User: The target is a PSMD12/CSN4-like N-terminal domain-containing protein from Rotaria magnacalcarata, possibly just one domain of it. The binder is a nanobody. Where does it sit?

Target: MENNCSILIDQTLKECDELLRDGKIHEILHRLYTIEDETRIVRDVIANGKIILSIVQYCYKAQQWNLLAKHVIRYSQMSNQSQQIEMKIVQYLKSCIEEINDVKIKIKLIEILQKTSSPSNLKVESTNICFKKK

Starting nanobody: QVQLQESGGGLVQAGGSLRLSCAASGTISSYYDDGWYRQAPGKQREWVAGIDTDDPPYYADFVKGRFTISRDNAKNTVFLQMNSLKPEDTAVYYCNRYDLGPEGKGVPWGKGTQVTVSS

Predicted complex (target, then binder):
């Protein structure tokens, strides 16, 4: 049963990679939403975390900054959210900030990170913002 | 808990029109994304159209301007206006809601509404 769920998730993510090449972020999200709900309800923390991280990654890769912000903020505020998954999202966004050359987008990603409530994220985000204002 | 009920399906000739409704009841988050989906016999359920709180509507490519999704927030109802219907649009149509709020819960699939387009 859990092996079949993992196989379905992997197949869905492969299809989403194809959809991303066609710029179809909203179709990607609607496919992943039902899986996120189902894995959260049955408390499959590993599968749910994989889907949540995938949603964040697809939003970033599609350059959908408002969608990215909505999802990151939601997942950081969920009462049942795993600390491990939240840290993976933060680590991913920090790596994206290092790769981005557009200052407006970089600032937006930093602002998204500041809205998360993780103590370790707070210190790094504050340092980046202070450096940026210099 | 949110409950969704689809209606408005029926039998229509090719080229005709139908308007589907999705009435939602229960507590509403400030952030949600509603979608229409369809499932033809022997096929997987596929996404048709979506509308969220902040963004303009979005559609699957096969829609090609024939369908329009809309929302009446006062009635907590989502609509799908389907024009220029083709026999390949024959399916059971479902709506579903993804709650982007931190306390959002899963929304079960409804029974759907049958759309049949005759040639």
């Amino acid at each position: 049963m859990e092996n079949n769920c993992s196989i379905l998730i992997d197949q869905t993510l492969k299809e989403c990679d194809e959809l991303l090449r066609d710029g179809k972020i909203h179709e990607i999200l609607h496919r992943l939403y039902t899986i996120e709900d189902e894995t959260r309800i049955v408390r499959d923390v590993i599968a749910n975390g994989k889907i949540i991280l995938s949603i964040v990654q697809y939003c970033y890769k599609a350059q959908q900054w408002n969608l990215l912000a909505k999802h990151v903020i939601r997942y950081s505020q969920m009462s049942n959210q795993s600390q491990q998954i939240e840290m993976k999202i933060v680590q991913y966004l920090k790596s994206c900030i290092e790769e981005i050359n557009d200052v407006k987008i970089k600032i937006k990603l930093i602002e998204i990170l500041q809205k998360t409530s993780s103590p370790s994220n707070l210190k790094v985000e504050s340092t980046n913002i202070c450096f940026k204002k210099k | 808990q949110v409950q969704l009920q689809e209606s408005g399906g029926g039998l229509v000739q090719a080229g005709g029109s139908l308007r589907l409704s999705c009435a939602a009841s229960g507590t509403i988050s400030s952030y949600y994304d509603d979608g229409w989906y369809r499932q033809a016999p022997g096929k997987q359920r596929e996404w048709v159209a979506g509308i969220d709180t902040d963004d303009p509507p979005y559609y699957a490519d096969f829609v090609k301007g024939r369908f329009t999704i809309s929302r009446d927030n006062a009635k907590n109802t989502v609509f799908l206006q389907m024009n220029s219907l083709k026999p390949e649009d024959t399916a059971v149509y479902y709506c579903n809601r993804y709650d982007l709020g931190p306390e959002g819960k899963g929304v079960p699939w409804g029974k759907g509404t049958q759309v049949t387009v005759s040639s």

Reply: On a mostly helical surface that includes the target's H26, H30, Y33, E36, D37, R40, K70, R74 and Y75. Numbering is sequential along each chain and follows no antibody scheme. All structures and binding effects here are model predictions, not experimental findings.

User: Is the R97N variant expected to keep, gain or lose binding?

Reply: Likely to lose binding. R97 in CDR3 only grazes the target's D37, and asparagine makes no lasting contact. The binder's L100 and P102 also leave the target's H71 and Q77, so arginine may help position the loop.

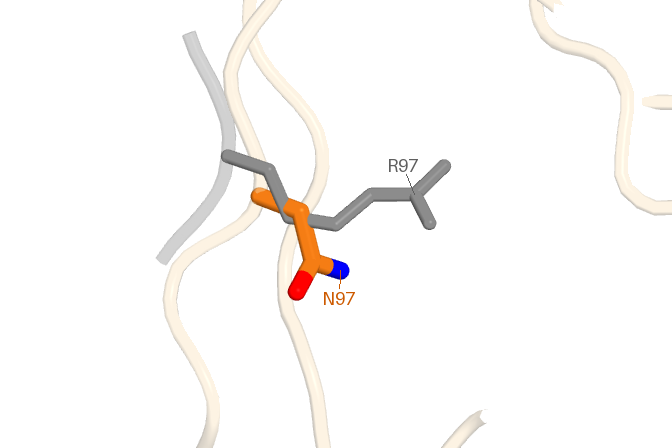
R97N, with no target residue near enough to draw; close-ups show old side chains in gray, new ones in orange and target residues in blue. Throughout, dashed lines are the polar contacts of just the one model drawn; the text goes by what most predictions agree on, which may be fewer bonds.

User: How does binding shift, if at all, with D33E, D54E and Y58D?

Reply: It is predicted to shift downward, with no reliable placement on the target. In the starting design, D33 in CDR1 hydrogen-bonds to the target's H30, while CDR2's D54 and Y58 meet its K70 and H26. No substitution can be singled out.

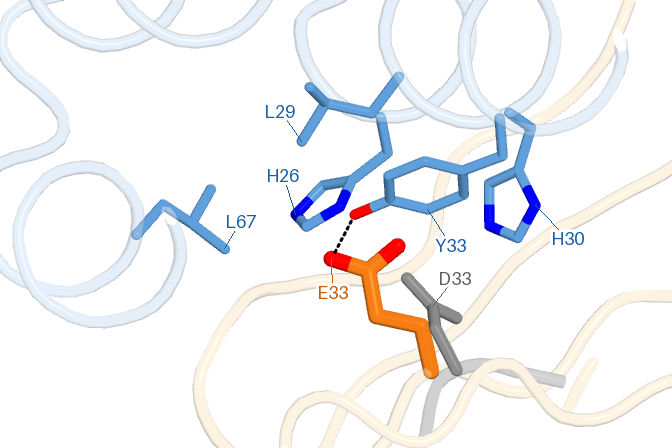
D33E with the target's H26, H30 and Y33.

User: How do Y58F, G104A and G106P look together?

Reply: Promising: predicted binding improves, and this becomes the working design. F58 still rests against the target's H26, and A104, like glycine, only brushes its R40 and R74. P106 now nestles against the target's D37, R40 and I41. Proline may add contact surface and stiffen CDR3, though the gain belongs to the set.

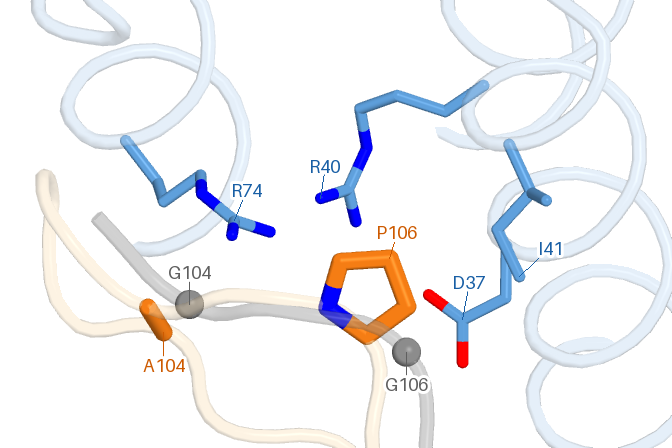
G106P and G104A with the target's D37, R40, I41 and R74.

User: Should D34N, Y98H and E103R keep, gain or lose binding?

Reply: Likely to lose a great deal. Y98 in CDR3 hydrogen-bonds to the target's E36, R74 and Y75. The shorter histidine bonds to D37 and R74 instead, and the salt bridge from binder D54 disappears. Binder positions 34 and 103 make little or no contact either way, which makes Y98H a suspect, though it is not isolated.

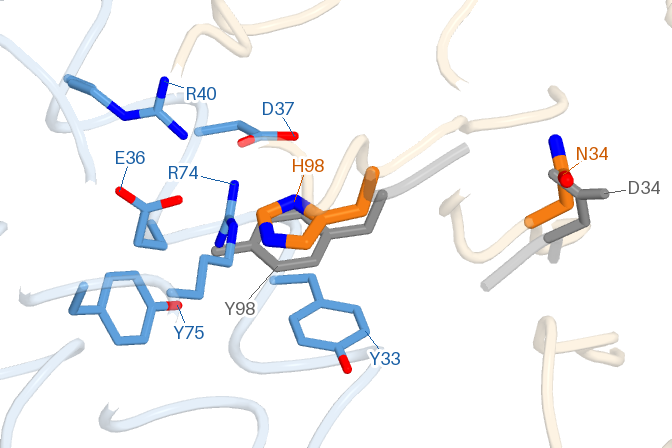
Y98H and D34N with the target's Y33, E36, D37, R74 and Y75.

User: Does binding shift with F58L, L100P and G101L?

Reply: Sharply downward, as modelled, and the pose is uncertain. The substitutions remove the ring against the target's H26 and the leucine against its H71 and R74. Proline followed by the loss of a glycine could also distort CDR3.

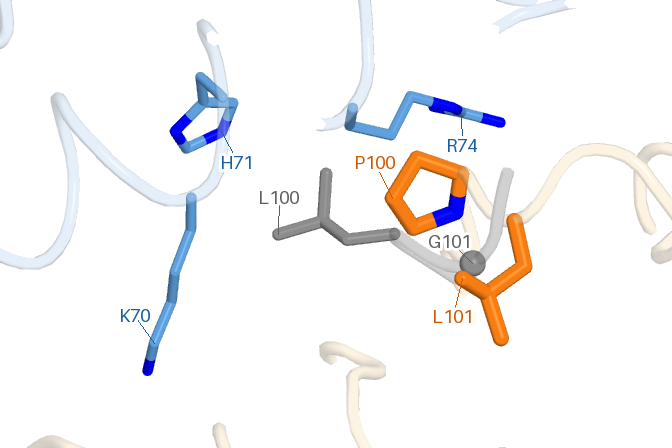
L100P and G101L laid onto the earlier design's pose, with the target's K70, H71 and R74.

User: How does D54E look alone?

Reply: Unremarkable, with predicted binding about unchanged. Either acid forms a salt bridge with the target's K70, whose flexible side chain presumably accommodates the extra length. The working design keeps D54.

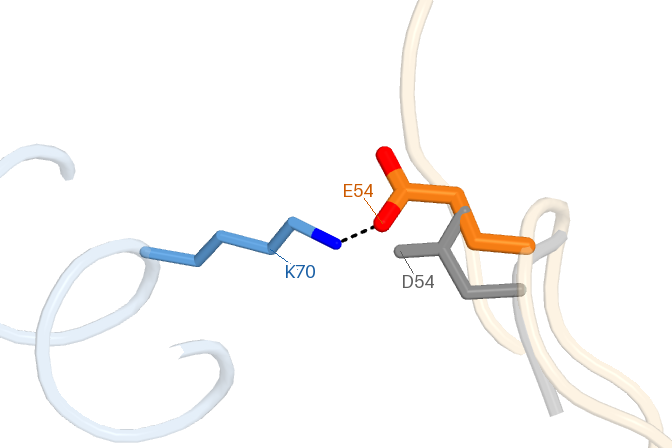
D54E with the target's K70.

User: What is expected of D34L, Y98F and P106A?

Reply: A large predicted loss, without a dependable pose. The variant gives up Y98's hydroxyl and the proline ring against the target's D37, R40 and I41, and makes a peripheral CDR1 residue hydrophobic. Their separate effects are unresolved.

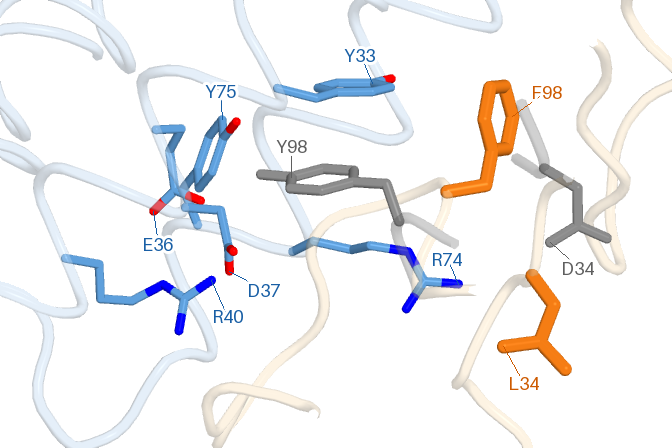
Y98F and D34L with the target's Y33, E36, D37, R74 and Y75.

User: Which way does binding shift with G50H, F58N and L100W?

Reply: Far downward in the prediction, which settles on no trustworthy arrangement. Histidine adds bulk in CDR2 near the target's H30, asparagine removes the ring against its H26, and tryptophan may crowd its H71 and R74. Any of these could contribute.

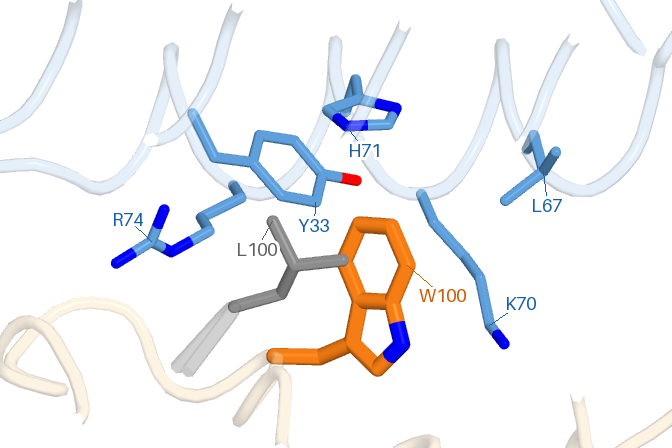
L100W with the target's Y33, K70, H71 and R74.

User: How does L100H look?

Reply: Promising: computed binding improves, and H100 joins the working design. Leucine lies against the target's H71 and R74, whereas histidine lies against its Y33 and K70 and bonds to R74 through the backbone. New hydrogen bonds link binder D52 to target H30, and the backbones of A104 and V107 to target R40 and D37. A compact polar ring seems to seat CDR3 better, outweighing the loss of D54's salt bridge and of hydrogen bonds from the binder's W47 and D55.

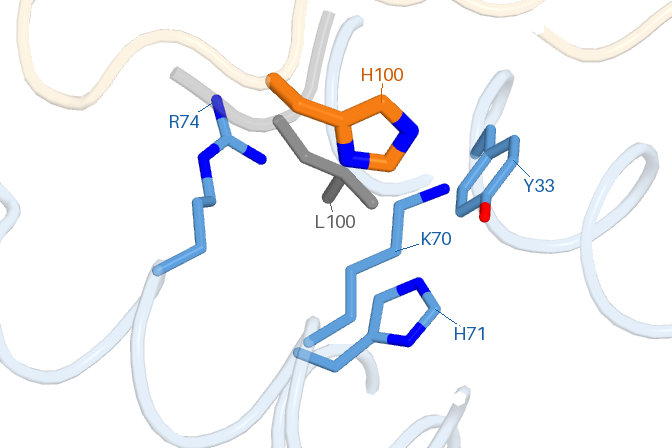
L100H with the target's Y33, K70, H71 and R74.

User: Is D99S expected to keep, gain or lose binding?

Reply: Likely to lose binding. Serine preserves this CDR3 position's backbone bond to the target's R74, and the binder's D33 and W47 even gain hydrogen bonds. The contacts don't explain the decline.

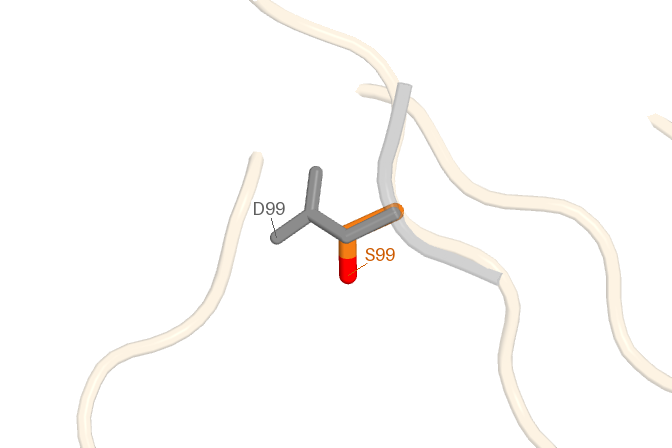
D99S, with no target residue near enough to draw.

User: How does binding shift with G35A, F58S and Y98I?

Reply: Steeply downward by prediction, leaving the placement in doubt. Isoleucine cannot make Y98's side-chain hydrogen bonds, serine removes the ring against the target's H26, and alanine adds a methyl near its H30. The blame cannot be divided.

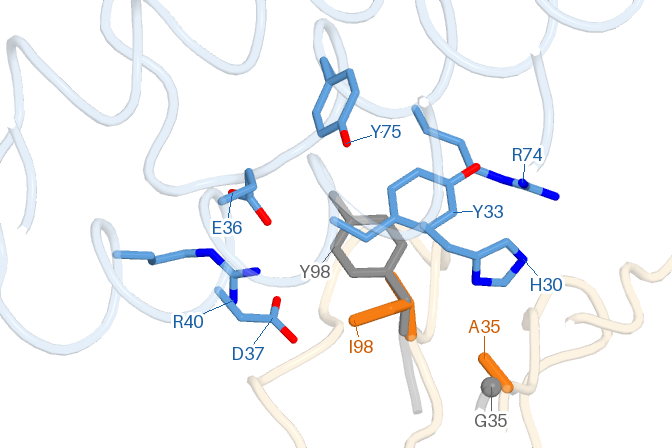
Y98I and G35A with the target's H30, Y33, E36, R74 and Y75.

User: How does D33L look?

Reply: Very poor: predicted binding falls steeply, and no convincing pose emerges. In the working design, binder D33 lies against the target's Y33 and forms a salt bridge with its K70. Leucine has similar branching but no charge, suggesting that this pairing matters.

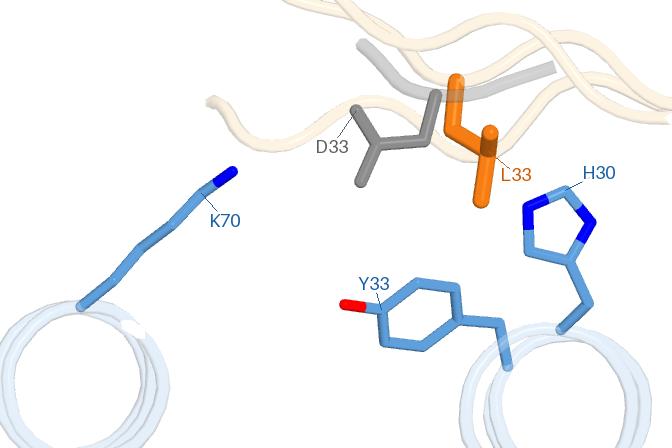
D33L with the target's H30, Y33 and K70.

User: Should D52E keep, gain or lose binding?

Reply: Likely to lose binding. D52 in CDR2 hydrogen-bonds to the target's H30. Glutamate keeps that bond and also reaches H26, while binder P108 meets target I41. The added contacts don't account for a loss, though a longer side chain may cost more to hold still.

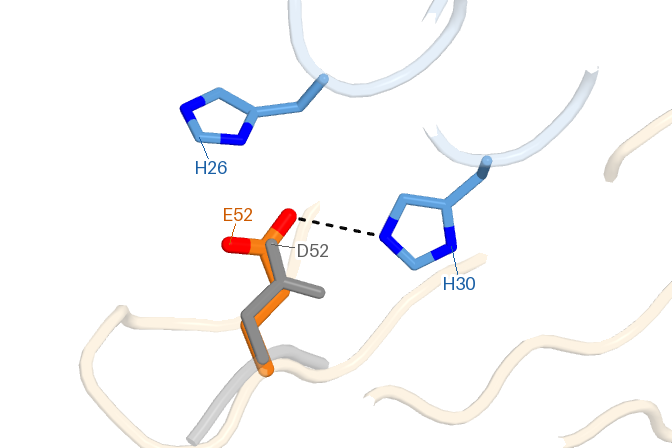
D52E with the target's H26 and H30.

User: Does binding shift with D52Q?

Reply: Downward, in the model. Glutamine trades the bond to the target's H30 for one to H26. Since the charged and neutral longer residues both fare worse, aspartate's short reach appears to suit this spot.

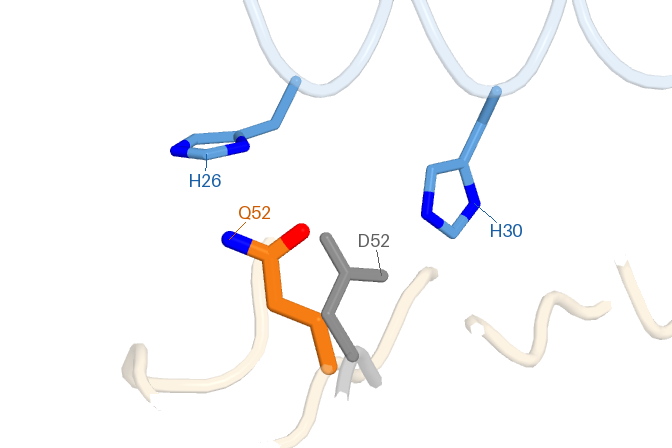
D52Q with the target's H26 and H30.

User: How does Y98R look?

Reply: Very poor; predicted binding deteriorates greatly. Arginine forms salt bridges with the target's E36 and D37 and still bonds to Y75, but brings positive charge close to R40 and R74. The hydrogen bond to R74 goes, as do the backbone bonds from binder A104 and V107. Neutral tyrosine probably fits these mixed charges more easily.

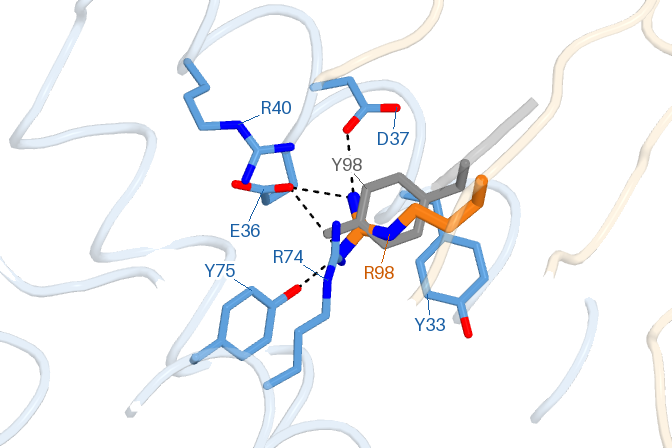
Y98R with the target's E36, D37, R40, R74 and Y75.

User: What is expected when Y98R comes with N96H and P102Y?

Reply: Likely to keep about the same binding, so the working design stands. R98 faces the same mixed charges, and binder D99 loses its backbone bond. However, H96 lies against the target's T34 and bonds to its D37, where asparagine only skims T34. Y102 adds contact with the target's R74 and a hydrogen bond to Q77, which proline simply rests against. Together these CDR3 substitutions apparently offset the arginine.

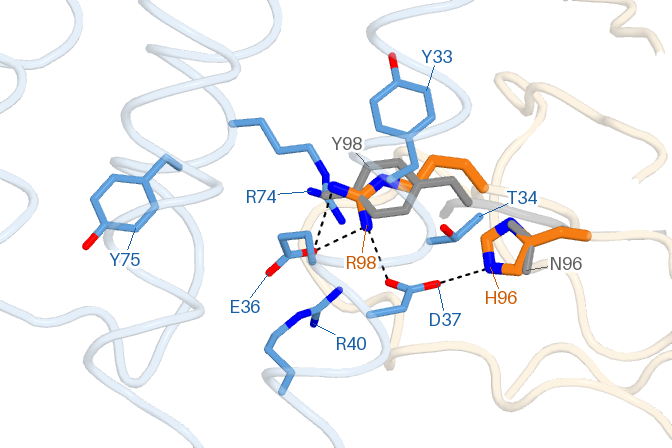
Y98R and N96H with the target's T34, E36, D37, R40 and R74.

User: How does binding shift with Y98F alone?

Reply: It is predicted to shift far downward. The ring still touches the target's Y33 and D37, and now T34, but the hydrogen bonds to E36, R74 and Y75 vanish, along with those from binder A104 and V107. Only the hydroxyl is removed, so it appears to anchor this part of the interface.

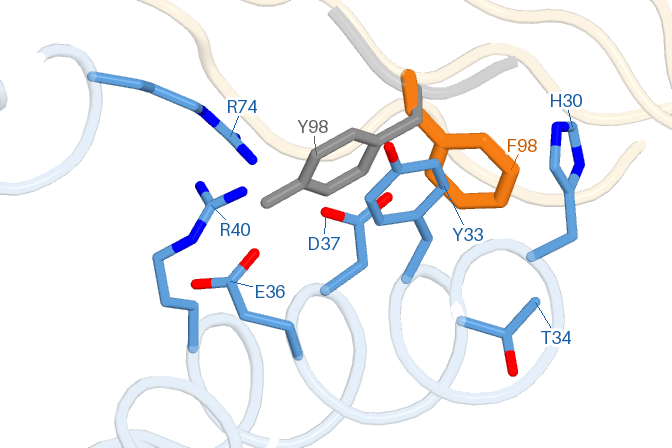
Y98F with the target's Y33, T34, E36, D37 and R74.

User: How does D33E look alone?

Reply: Very poor, with a large predicted loss. Glutamate hydrogen-bonds to the target's Y33 but no longer pairs with K70, and binder Y31 loses contact with that lysine too. Alongside D33L, this suggests the position needs both the charge and the short length.

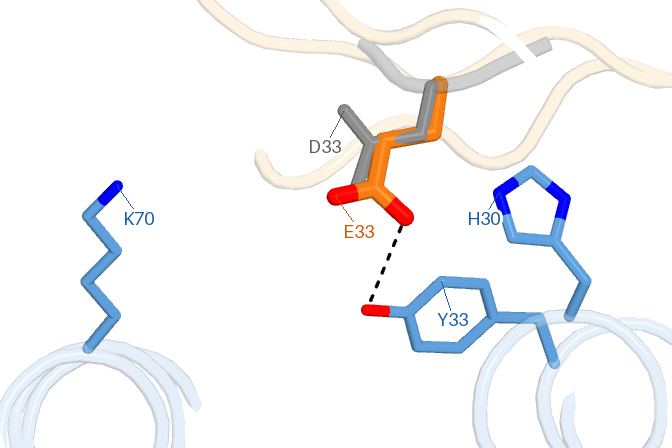
D33E with the target's H30, Y33 and K70.

User: Which design is best overall?

Reply: The one carrying Y58F, L100H, G104A and G106P. It is predicted to bind far better than the start, with a confidently modelled interface.

Final nanobody: QVQLQESGGGLVQAGGSLRLSCAASGTISSYYDDGWYRQAPGKQREWVAGIDTDDPPFYADFVKGRFTISRDNAKNTVFLQMNSLKPEDTAVYYCNRYDHGPEAKPVPWGKGTQVTVSS

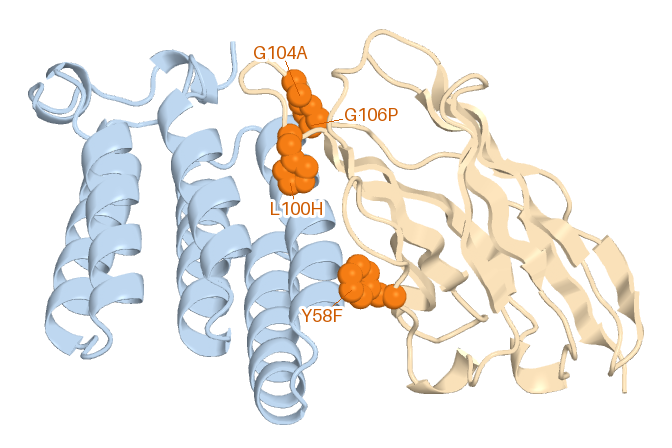
The final complex, with the target in pale blue, the binder in pale orange and side chains that differ from the start as orange spheres.

User: What does this target want from a binder?

Reply: The predictions favor tyrosine at binder position 98, its ring against the target's Y33 and its hydroxyl among E36, R74 and Y75. They favor short aspartates at binder positions 33 and 52, facing the target's K70 and H30, and histidine at 100. The rest of CDR3 does best with R97 and D99 retained and its backbone bonded to the target's D37, R40 and R74.

Binder P106 and A104 are supported only as a set with F58. Every variant lacking a ring at 58 fares worse, but each carries other substitutions. From the framework, Y37, W47, D61 and W109 also meet the target, though none is varied.

The predictions argue against lengthening the aspartates at binder positions 33 and 52, making 33 hydrophobic, removing Y98's hydroxyl, or placing an uncompensated positive charge beside the target's R40 and R74.